# Fitting a minibinder to an RNA phosphodiesterase

How can a small helical protein complement a surface that mixes aromatic rings, polar groups and charges of both signs? This site on RNA 2',3'-cyclic phosphodiesterase from Sporocytophaga poses that problem: covering greasy side chains is favorable, but burying polar ones without partners is costly.

Target sequence: MSEHRLFVALPLPDQTKKLIGEYQANLQTQIKWIPRDNLHITLAFIGETSFERISGINSVLKKVSDSFPIFSLTINNIRAVKGSSGMIWVTFEENQFYTSLAISLREKLNLNEKRKPLPHINLARLKKPTYREPLSEDPKFEAHTIHFTKIELWKSALTPTGAEYKVISSFPLKLNGDHSH

Starting binder, 72 residues: DILEEIIEKLLQIIDDPNDEDEIIYFIKKVLKKMKKNGYSLETIREVAKYILEVLGLDEEEKEVIFEEVAES

Co-folded model of the target and the binder:
């Protein structure tokens, strides 16, 4: 119970969180929406970790961020992920930088995750899996490109009212002038 | 029975308002503990297929996750 549940996140810009919040409010459905402060893209899930290991994790994150360029993701669509637990995701176009960063973090943190890295933002959980949320064609949201300039270490705590996330540390990515293909 | 309690715990993990990567992490952790506690790989595979189908994963993703558990 005293361990920290940690993951590495791409934080969302305020503009993106605002657009998502407007989308969530306009649907006016009986859906449990993810709160604004919890919105993110996961790069790597570390899991339950002792407090003493946080400094080592931060050292790895700093080294990775110092050598990895800033990049962007372009929104592909919003869709319901099927299953009885159902989720609504913002999905993105395939992106070599996201994939390379996610895989690098898994390797350097010794994580046993073999699934293909798929960037997404979780917007909601559906309690009734037969419910289908309509796909949005909001022009502002559909054409939205998100720029990432940092990676962060987040702590997750499950409370009676849901998950609470807190930023432990933040590491800037390398300026675009060093970006190569 | 004890297996039913494990399945109920797994269903609660799915129902939590966590991100999918976090949910899958905890599912794997429970399945690996089943292996350490002497459940057969056949039983673990059946539980994994059921739980991951509830989560909505496709067959390729389910097999990747089971292989990770089996190798642990």
């Amino acid at each position: 119970m005293s361990e920290h549940r940690l993951f590495v996140a791409l934080p969302l810009p305020d503009q993106t969180k605002k657009l998502i919040g407007e989308y969530q409010a306009n649907l006016q459905t009986q859906i449990k929406w993810i709160p604004r402060d919890n919105l993110h893209i996961t790069l790597a899930f570390i899991g339950e970790t002792s407090f003493e290991r946080i400094s080592g994790i931060n050292s790895v994150l700093k080294k990775v961020s110092d050598s990895f360029p800033i990049f962007s993701l372009t929104i592909n669509n919003i869709r319901a992920v099927k299953g009885s637990s159902g989720m609504i995701w913002v999905t993105f176009e395939e992106n070599q930088f996201y994939t390379s960063l996610a895989i690098s973090l898994r390797e350097k943190l010794n994580l046993n995750e073999k699934r293909k890295p798929l960037p997404h933002i979780n917007l909601a959980r559906l309690k009734k899996p037969t419910y289908r949320e309509p796909l949005s064609e909001d022009p502002k949201f559909e054409a939205h490109t998100i720029h990432f300039t940092k990676i962060e270490l987040w702590k997750s705590a499950l409370t009676p009212t849901g998950a609470e996330y807190k930023v432990i540390s933040s590491f800037p990515l390398k300026l675009n002038g060093d970006h190569s293909h | 029975d004890i297996l039913e309690e494990i399945i109920e715990k797994l269903l609660q993990i799915i129902d939590d308002p966590n991100d999918e990567d976090e949910i899958i992490y905890f599912i794997k952790k429970v399945l690996k503990k089943m292996k350490k506690n002497g459940y057969s790989l056949e039983t673990i595979r059946e539980v994994a297929k059921y739980i991951l189908e509830v989560l909505g994963l496709d067959e390729e993703e389910k097999e990747v996750i089971f292989e990770e558990v089996a190798e642990s």

All structures and binding outcomes here are computed, and none has been checked by experiment. Mutations are always in the binder, and each variant is built on and compared with the running best, initially the starting design.

## Helix 2 and its neighbors

Q: Is the I24->L + Y25->V + L55->Y variant predicted to bind more tightly than the running best?

A: No, less tightly. In helix 2, I24 rests against target R115, while Y25 covers target F45 and G47 and hydrogen-bonds to the target's E48 backbone. Loop residue L55 only grazes the surface. Valine may be too short to replace the ring, but the variant has no reliable placement to check.

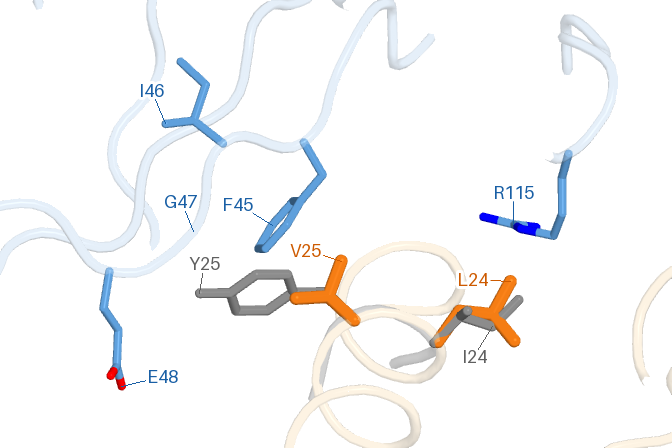
Y25->V and I24->L overlaid on the earlier pose near target F45, G47 and R115, with old side chains gray, new ones orange and target residues blue. These views use one predicted model apiece and draw its polar contacts as dashes; the text counts only contacts that most of the models share.

Q: Suppose D15->E + E22->D + V64->T are introduced. What happens to predicted binding?

A: It probably weakens. E22 forms a salt bridge with target R5 and a hydrogen bond with target S156, which a shorter aspartate might miss. Threonine adds polarity where V64 meets target K114 and R115; D15 is peripheral. The variant's position is too uncertain to test these ideas.

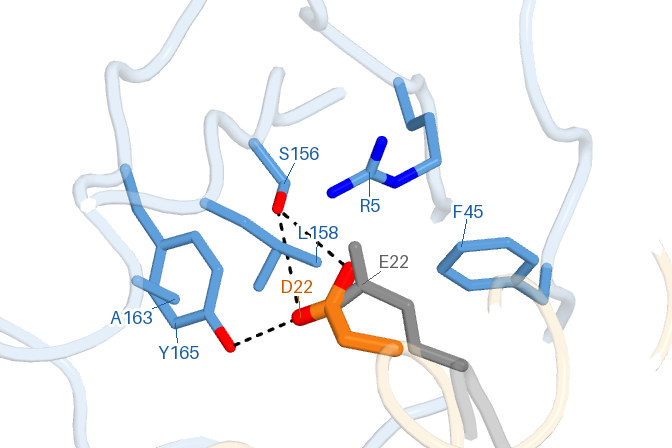
E22->D beside target R5, F45 and S156.

Q: Up, down, or flat: predicted binding after E20->P + Y25->F + E71->Q?

A: About flat. P20 keeps the packing on target M87 and W89 and adds H120 and N122. F25 still covers target F45 and G47 but loses the hydrogen bond, and Q71 gives up a salt bridge to target K114. Gains and losses may cancel, and the starting design stays.

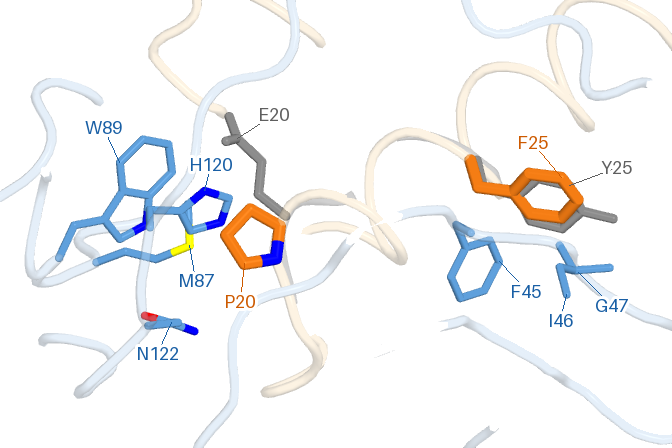
Y25->F and E20->P near target F45, G47, M87 and W89.

Q: Does the Y25->F + I65->V variant bind more tightly in the model?

A: No, less tightly, and without a dependable pose. Valine shortens the helix 4 side chain that leans on target R115. Since the previous variant tolerates F25, suspicion falls on V65, though the other mutations there could have masked a cost.

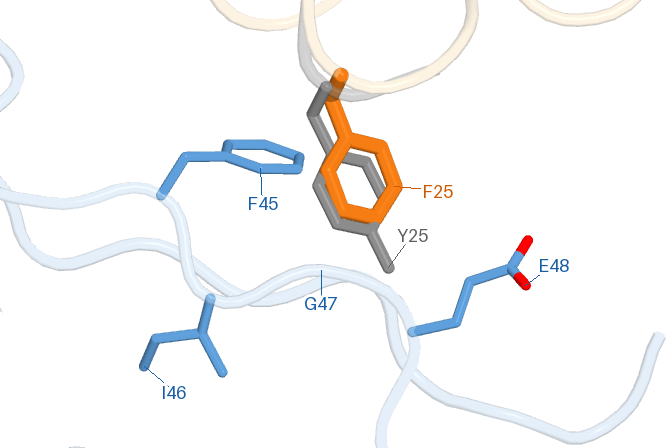
Y25->F overlaid on the earlier pose near target F45, G47 and E48.

Q: Suppose the binder takes I13->L + E22->Y. How does its predicted binding respond?

A: It likely improves, making this the running best. Y22 trades the bonds to target R5 and S156 for packing on R5, and still meets F45. An aromatic ring can suit arginine's flat face. Binder D21 gains a hydrogen bond to target T42 but loses its salt bridge to R115. Neither residue at 13 holds a steady contact, though L13 could act indirectly.

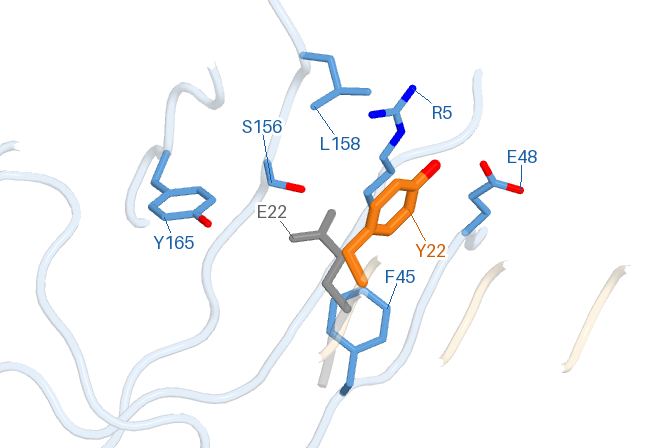
E22->Y beside target R5, F45 and S156.

Q: Up, down, or flat: computed binding after D16->R + E20->F + G56->D?

A: Sharply down. D16 lies against target L158, E20 against target M87 and W89, and G56 just brushes target K82 and G83. All the replacements are bulkier and the net charge shifts, but no trustworthy complex emerges to reveal the cause.

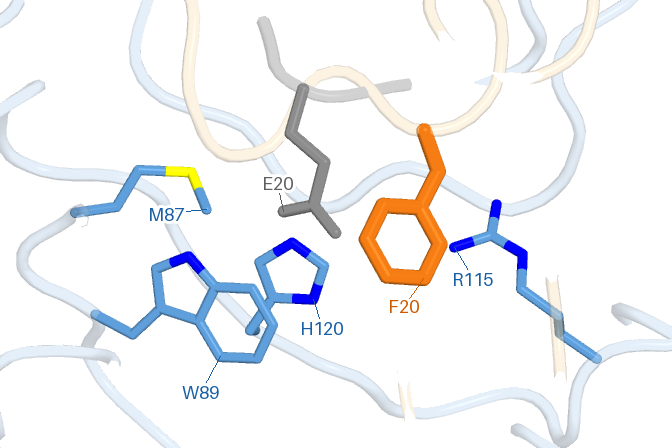
E20->F overlaid on the earlier pose near target M87 and W89.

Q: Is the Y22->E + K29->R variant expected to bind more tightly than the running best?

A: No, less tightly. E22 regains its bonds to target R5 and S156, and R29 preserves lysine's salt bridge to target E48. Binder D21 recovers target R115, while binder D19 takes over its bond to target T42. These contacts look reasonable and do not explain the decline.

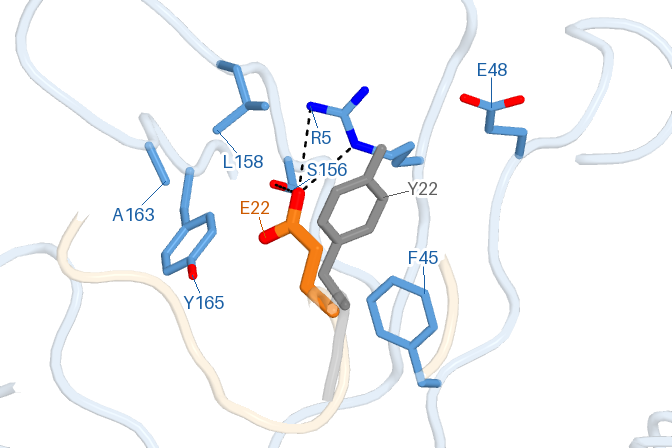
Y22->E beside target R5, F45 and S156.

## The loop after helix 1 and its flanks

Q: Suppose the mutations are D16->R + E20->F. What becomes of predicted binding?

A: It probably weakens greatly, with no credible pose. The pair therefore causes a large loss even without D56. Replacing the acids that face target L158, M87 and W89 with larger side chains may strain this version of the loop, but neither mutation is tested alone.

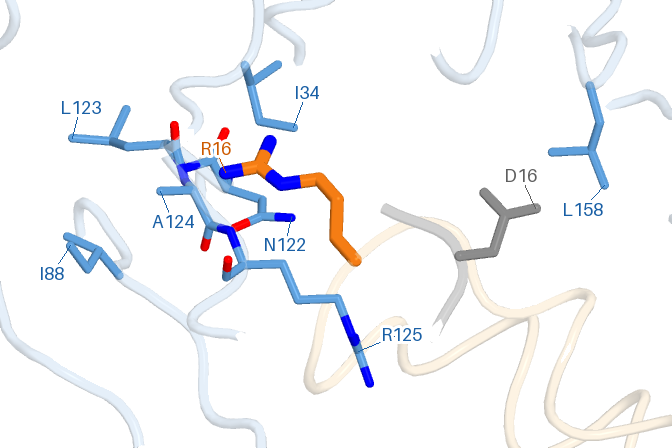
D16->R overlaid on the earlier pose near target N122, R125 and L158.

Q: Up, down, or flat: modelled binding after D15->T + N18->K + L55->W?

A: Far down. N18 sits against target L158, D15 has no lasting partner, and L55 skims target K82, M87 and R125. Lysine's charge or tryptophan's bulk could be unwelcome near those basic residues, but the variant cannot be placed reliably.

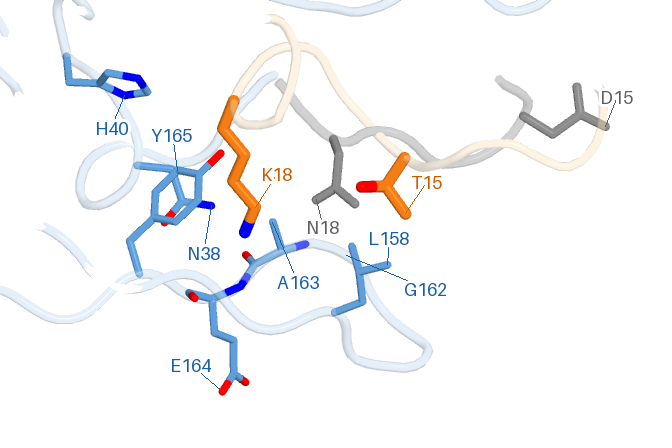
N18->K and D15->T overlaid on the earlier pose near target N38, H40 and L158.

Q: Is tighter binding predicted for the D16->R + P17->S + Y22->E variant?

A: Yes, much tighter, and it becomes the running best. Where D16 only packs on target L158, R16 hydrogen-bonds to the target backbone at L158, T159 and A163. Unlike the loosely touching proline, S17 packs on L158 and bonds through its backbone to target R125. E22 again engages target R5 and S156, and binder N18 gains bonds to target N38 and N122.

R16 and E22 both appear in earlier losing variants, so removing the rigid proline may let the loop settle, although no variant isolates that change.

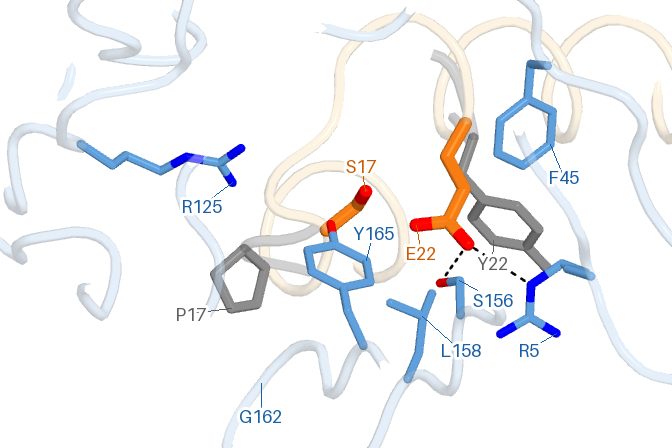
Y22->E and P17->S near target R5, F45, R125 and L158.

Q: Suppose N18->E + I24->Q + Y25->D are made. What is the predicted effect on binding?

A: It probably weakens a great deal. E18 keeps the bonds to target N38 and N122 but stops packing on Y165, and Q24 hydrogen-bonds to target R115 instead of packing there. D25 retains target F45 but loses G47 and the E48 backbone, while bringing an acid near that glutamate. Binder D19 also releases target H40 and T42. The missing ring is one plausible cause.

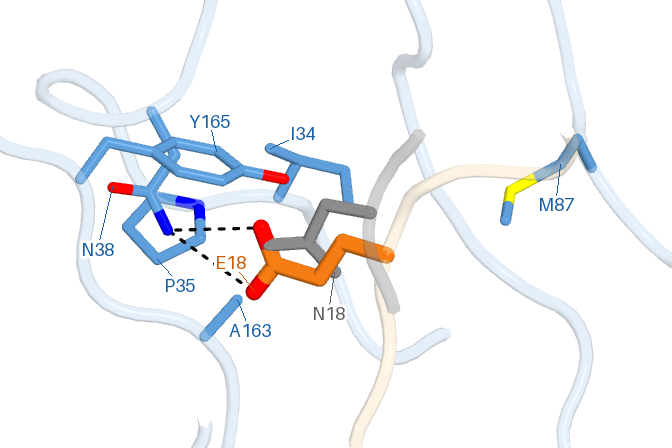
N18->E among target I34, N38, A163 and Y165.

Q: Up, down, or flat: predicted binding after D15->G + N18->Q + F26->L + G56->D?

A: Up, and all are carried forward. G15 gains a backbone hydrogen bond to target R125. Q18 preserves asparagine's packing on target I34, A163 and Y165 and its bonds to N38 and N122. L26 keeps target R5 but loses L158. D56 packs on target V81 and K82 and bonds to the K82 backbone, where glycine hardly touches. The new backbone bonds may help, but credit stays with the group.

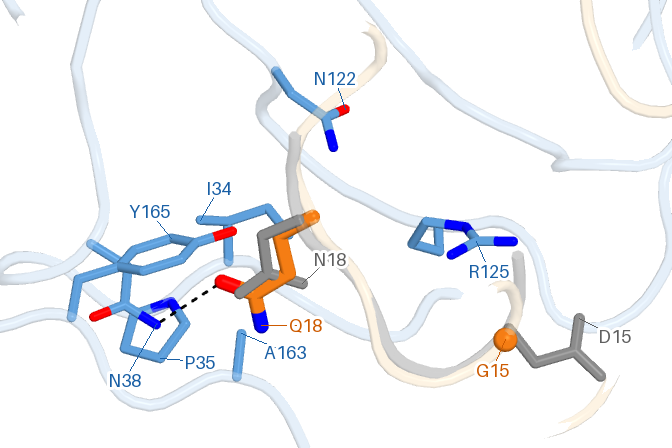
N18->Q and D15->G near target I34, N38, R125 and Y165.

## The central strands and the rim

Q: Does the S17->P + D21->E + E22->N variant have tighter computed binding than the running best?

A: No, far weaker, with no settled pose. Proline stiffens the loop by target R125, glutamate lengthens the acid fitted against target T42, F45 and R115, and asparagine cannot form the salt bridge to target R5. Any of these could contribute.

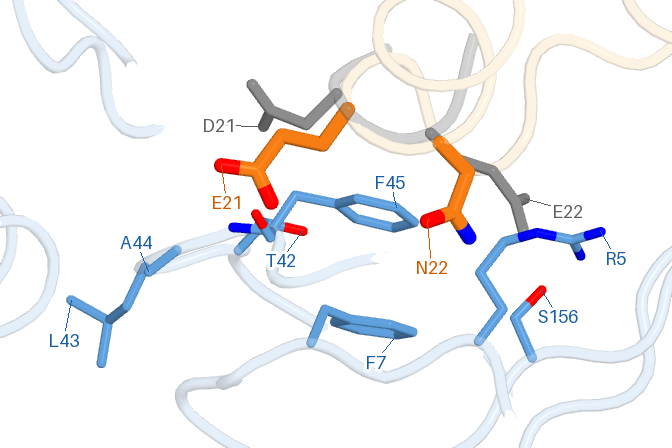
D21->E and E22->N overlaid on the earlier pose near target R5, T42 and F45.

Q: Suppose I14->L + K28->I + L55->V are introduced. How is binding expected to change?

A: It probably weakens. L14 keeps the backbone bond to target R125 and V55 remains marginal, but I28 forfeits the salt bridge to target E113. Binder I24 also leaves target R115, and binder V54 loses a backbone bond to target S84. These losses seem to outweigh binder E20's new bonds to target H120 and N122.

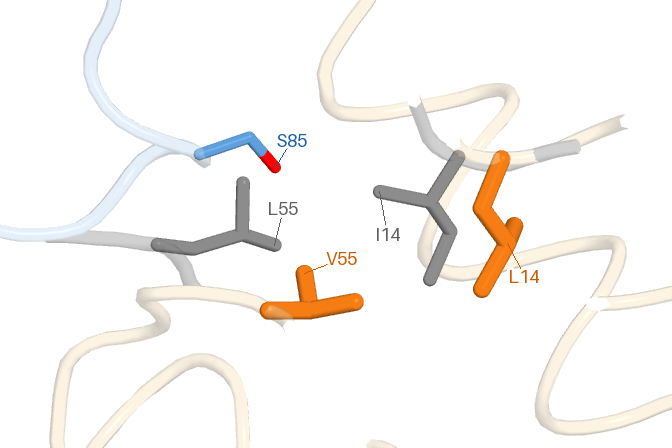
I14->L and L55->V, with target S85.

Q: Up, down, or flat: modelled binding after G15->E + L26->Q + E68->Q?

A: Steeply down. G15 may provide useful backbone freedom beside target R125. Glutamine makes position 26 polar where leucine lies on target R5, and removes the charge at 68, next to target N112. With no convincing complex, the cause stays open.

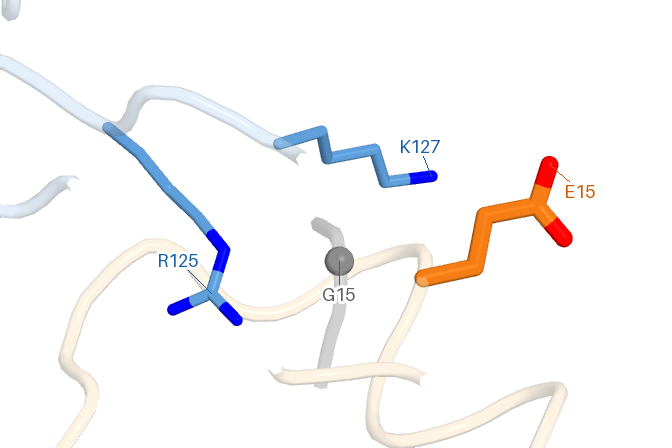
G15->E near target R125 and K127.

Q: Is the E20->F + K29->R + K32->R variant predicted to bind more tightly?

A: Yes, more tightly, and it becomes the running best. F20 covers target M87 as well as W89, a greasy patch suited to a ring. R29 keeps the salt bridge to target E48 despite nearing the like-charged R5, and R32 only grazes target N112. Binder D19 and E22 gain hydrogen bonds to target Y165. F20 and R29 both occur in earlier losing variants, so their value may depend on the remodelled loop.

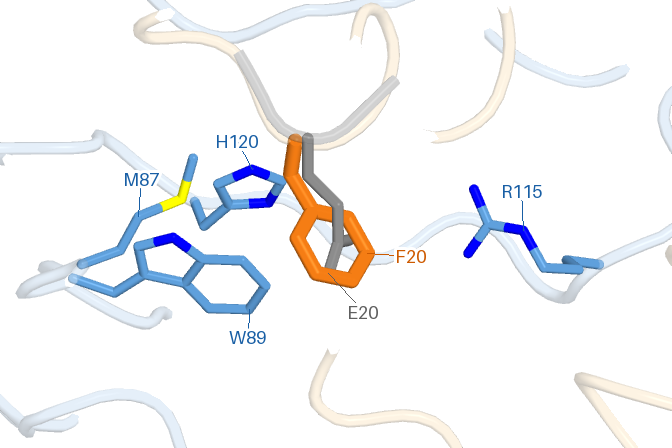
E20->F beside target M87 and W89.

## What this target wants

That last variant is the overall best, with a confidently modelled interface and predicted binding far better than the start's.

Final binder: DILEEIIEKLLQLIGRSQDFDEIIYLIKRVLRKMKKNGYSLETIREVAKYILEVLDLDEEEKEVIFEEVAES

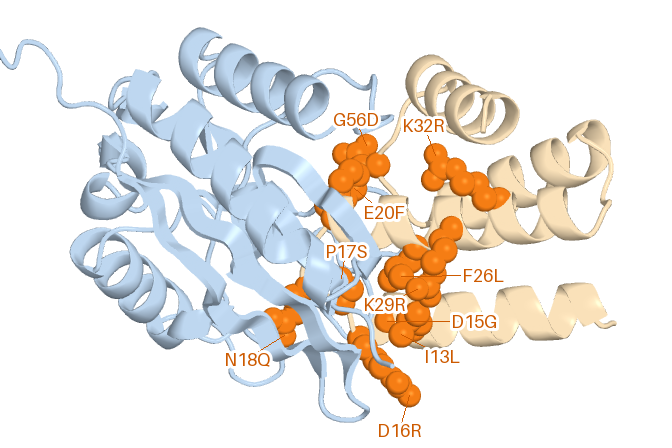
The final complex, with the target pale blue, the binder pale orange and side chains changed from the start as orange spheres.

The predictions favor a closely fitted stretch from binder position 16 to 22. R16 lies along target L158 to P160, and a small, non-proline residue at 17 accompanies backbone bonding to target R125. A neutral amide at 18 meets target N38 and Y165. Acids at 19, 21 and 22 pair with target H40 and T42, R115, and R5 and S156, respectively, though tyrosine also serves at 22 with the original loop.

They also favor rings at 25, over target F45 and G47, and, with the remodelled loop, at 20, over target M87 and W89. At the rim, basic residues at 28 and 29 face target E113 and E48, D56 pairs with target R79, and I65 rests on target R115.

The models argue against small side chains at 25, shorter ones at 22, losing the charge at 28, and combining R16 with F20 while P17 remains. Each of these lessons comes from grouped mutations, so it needs rechecking whenever the neighbors change.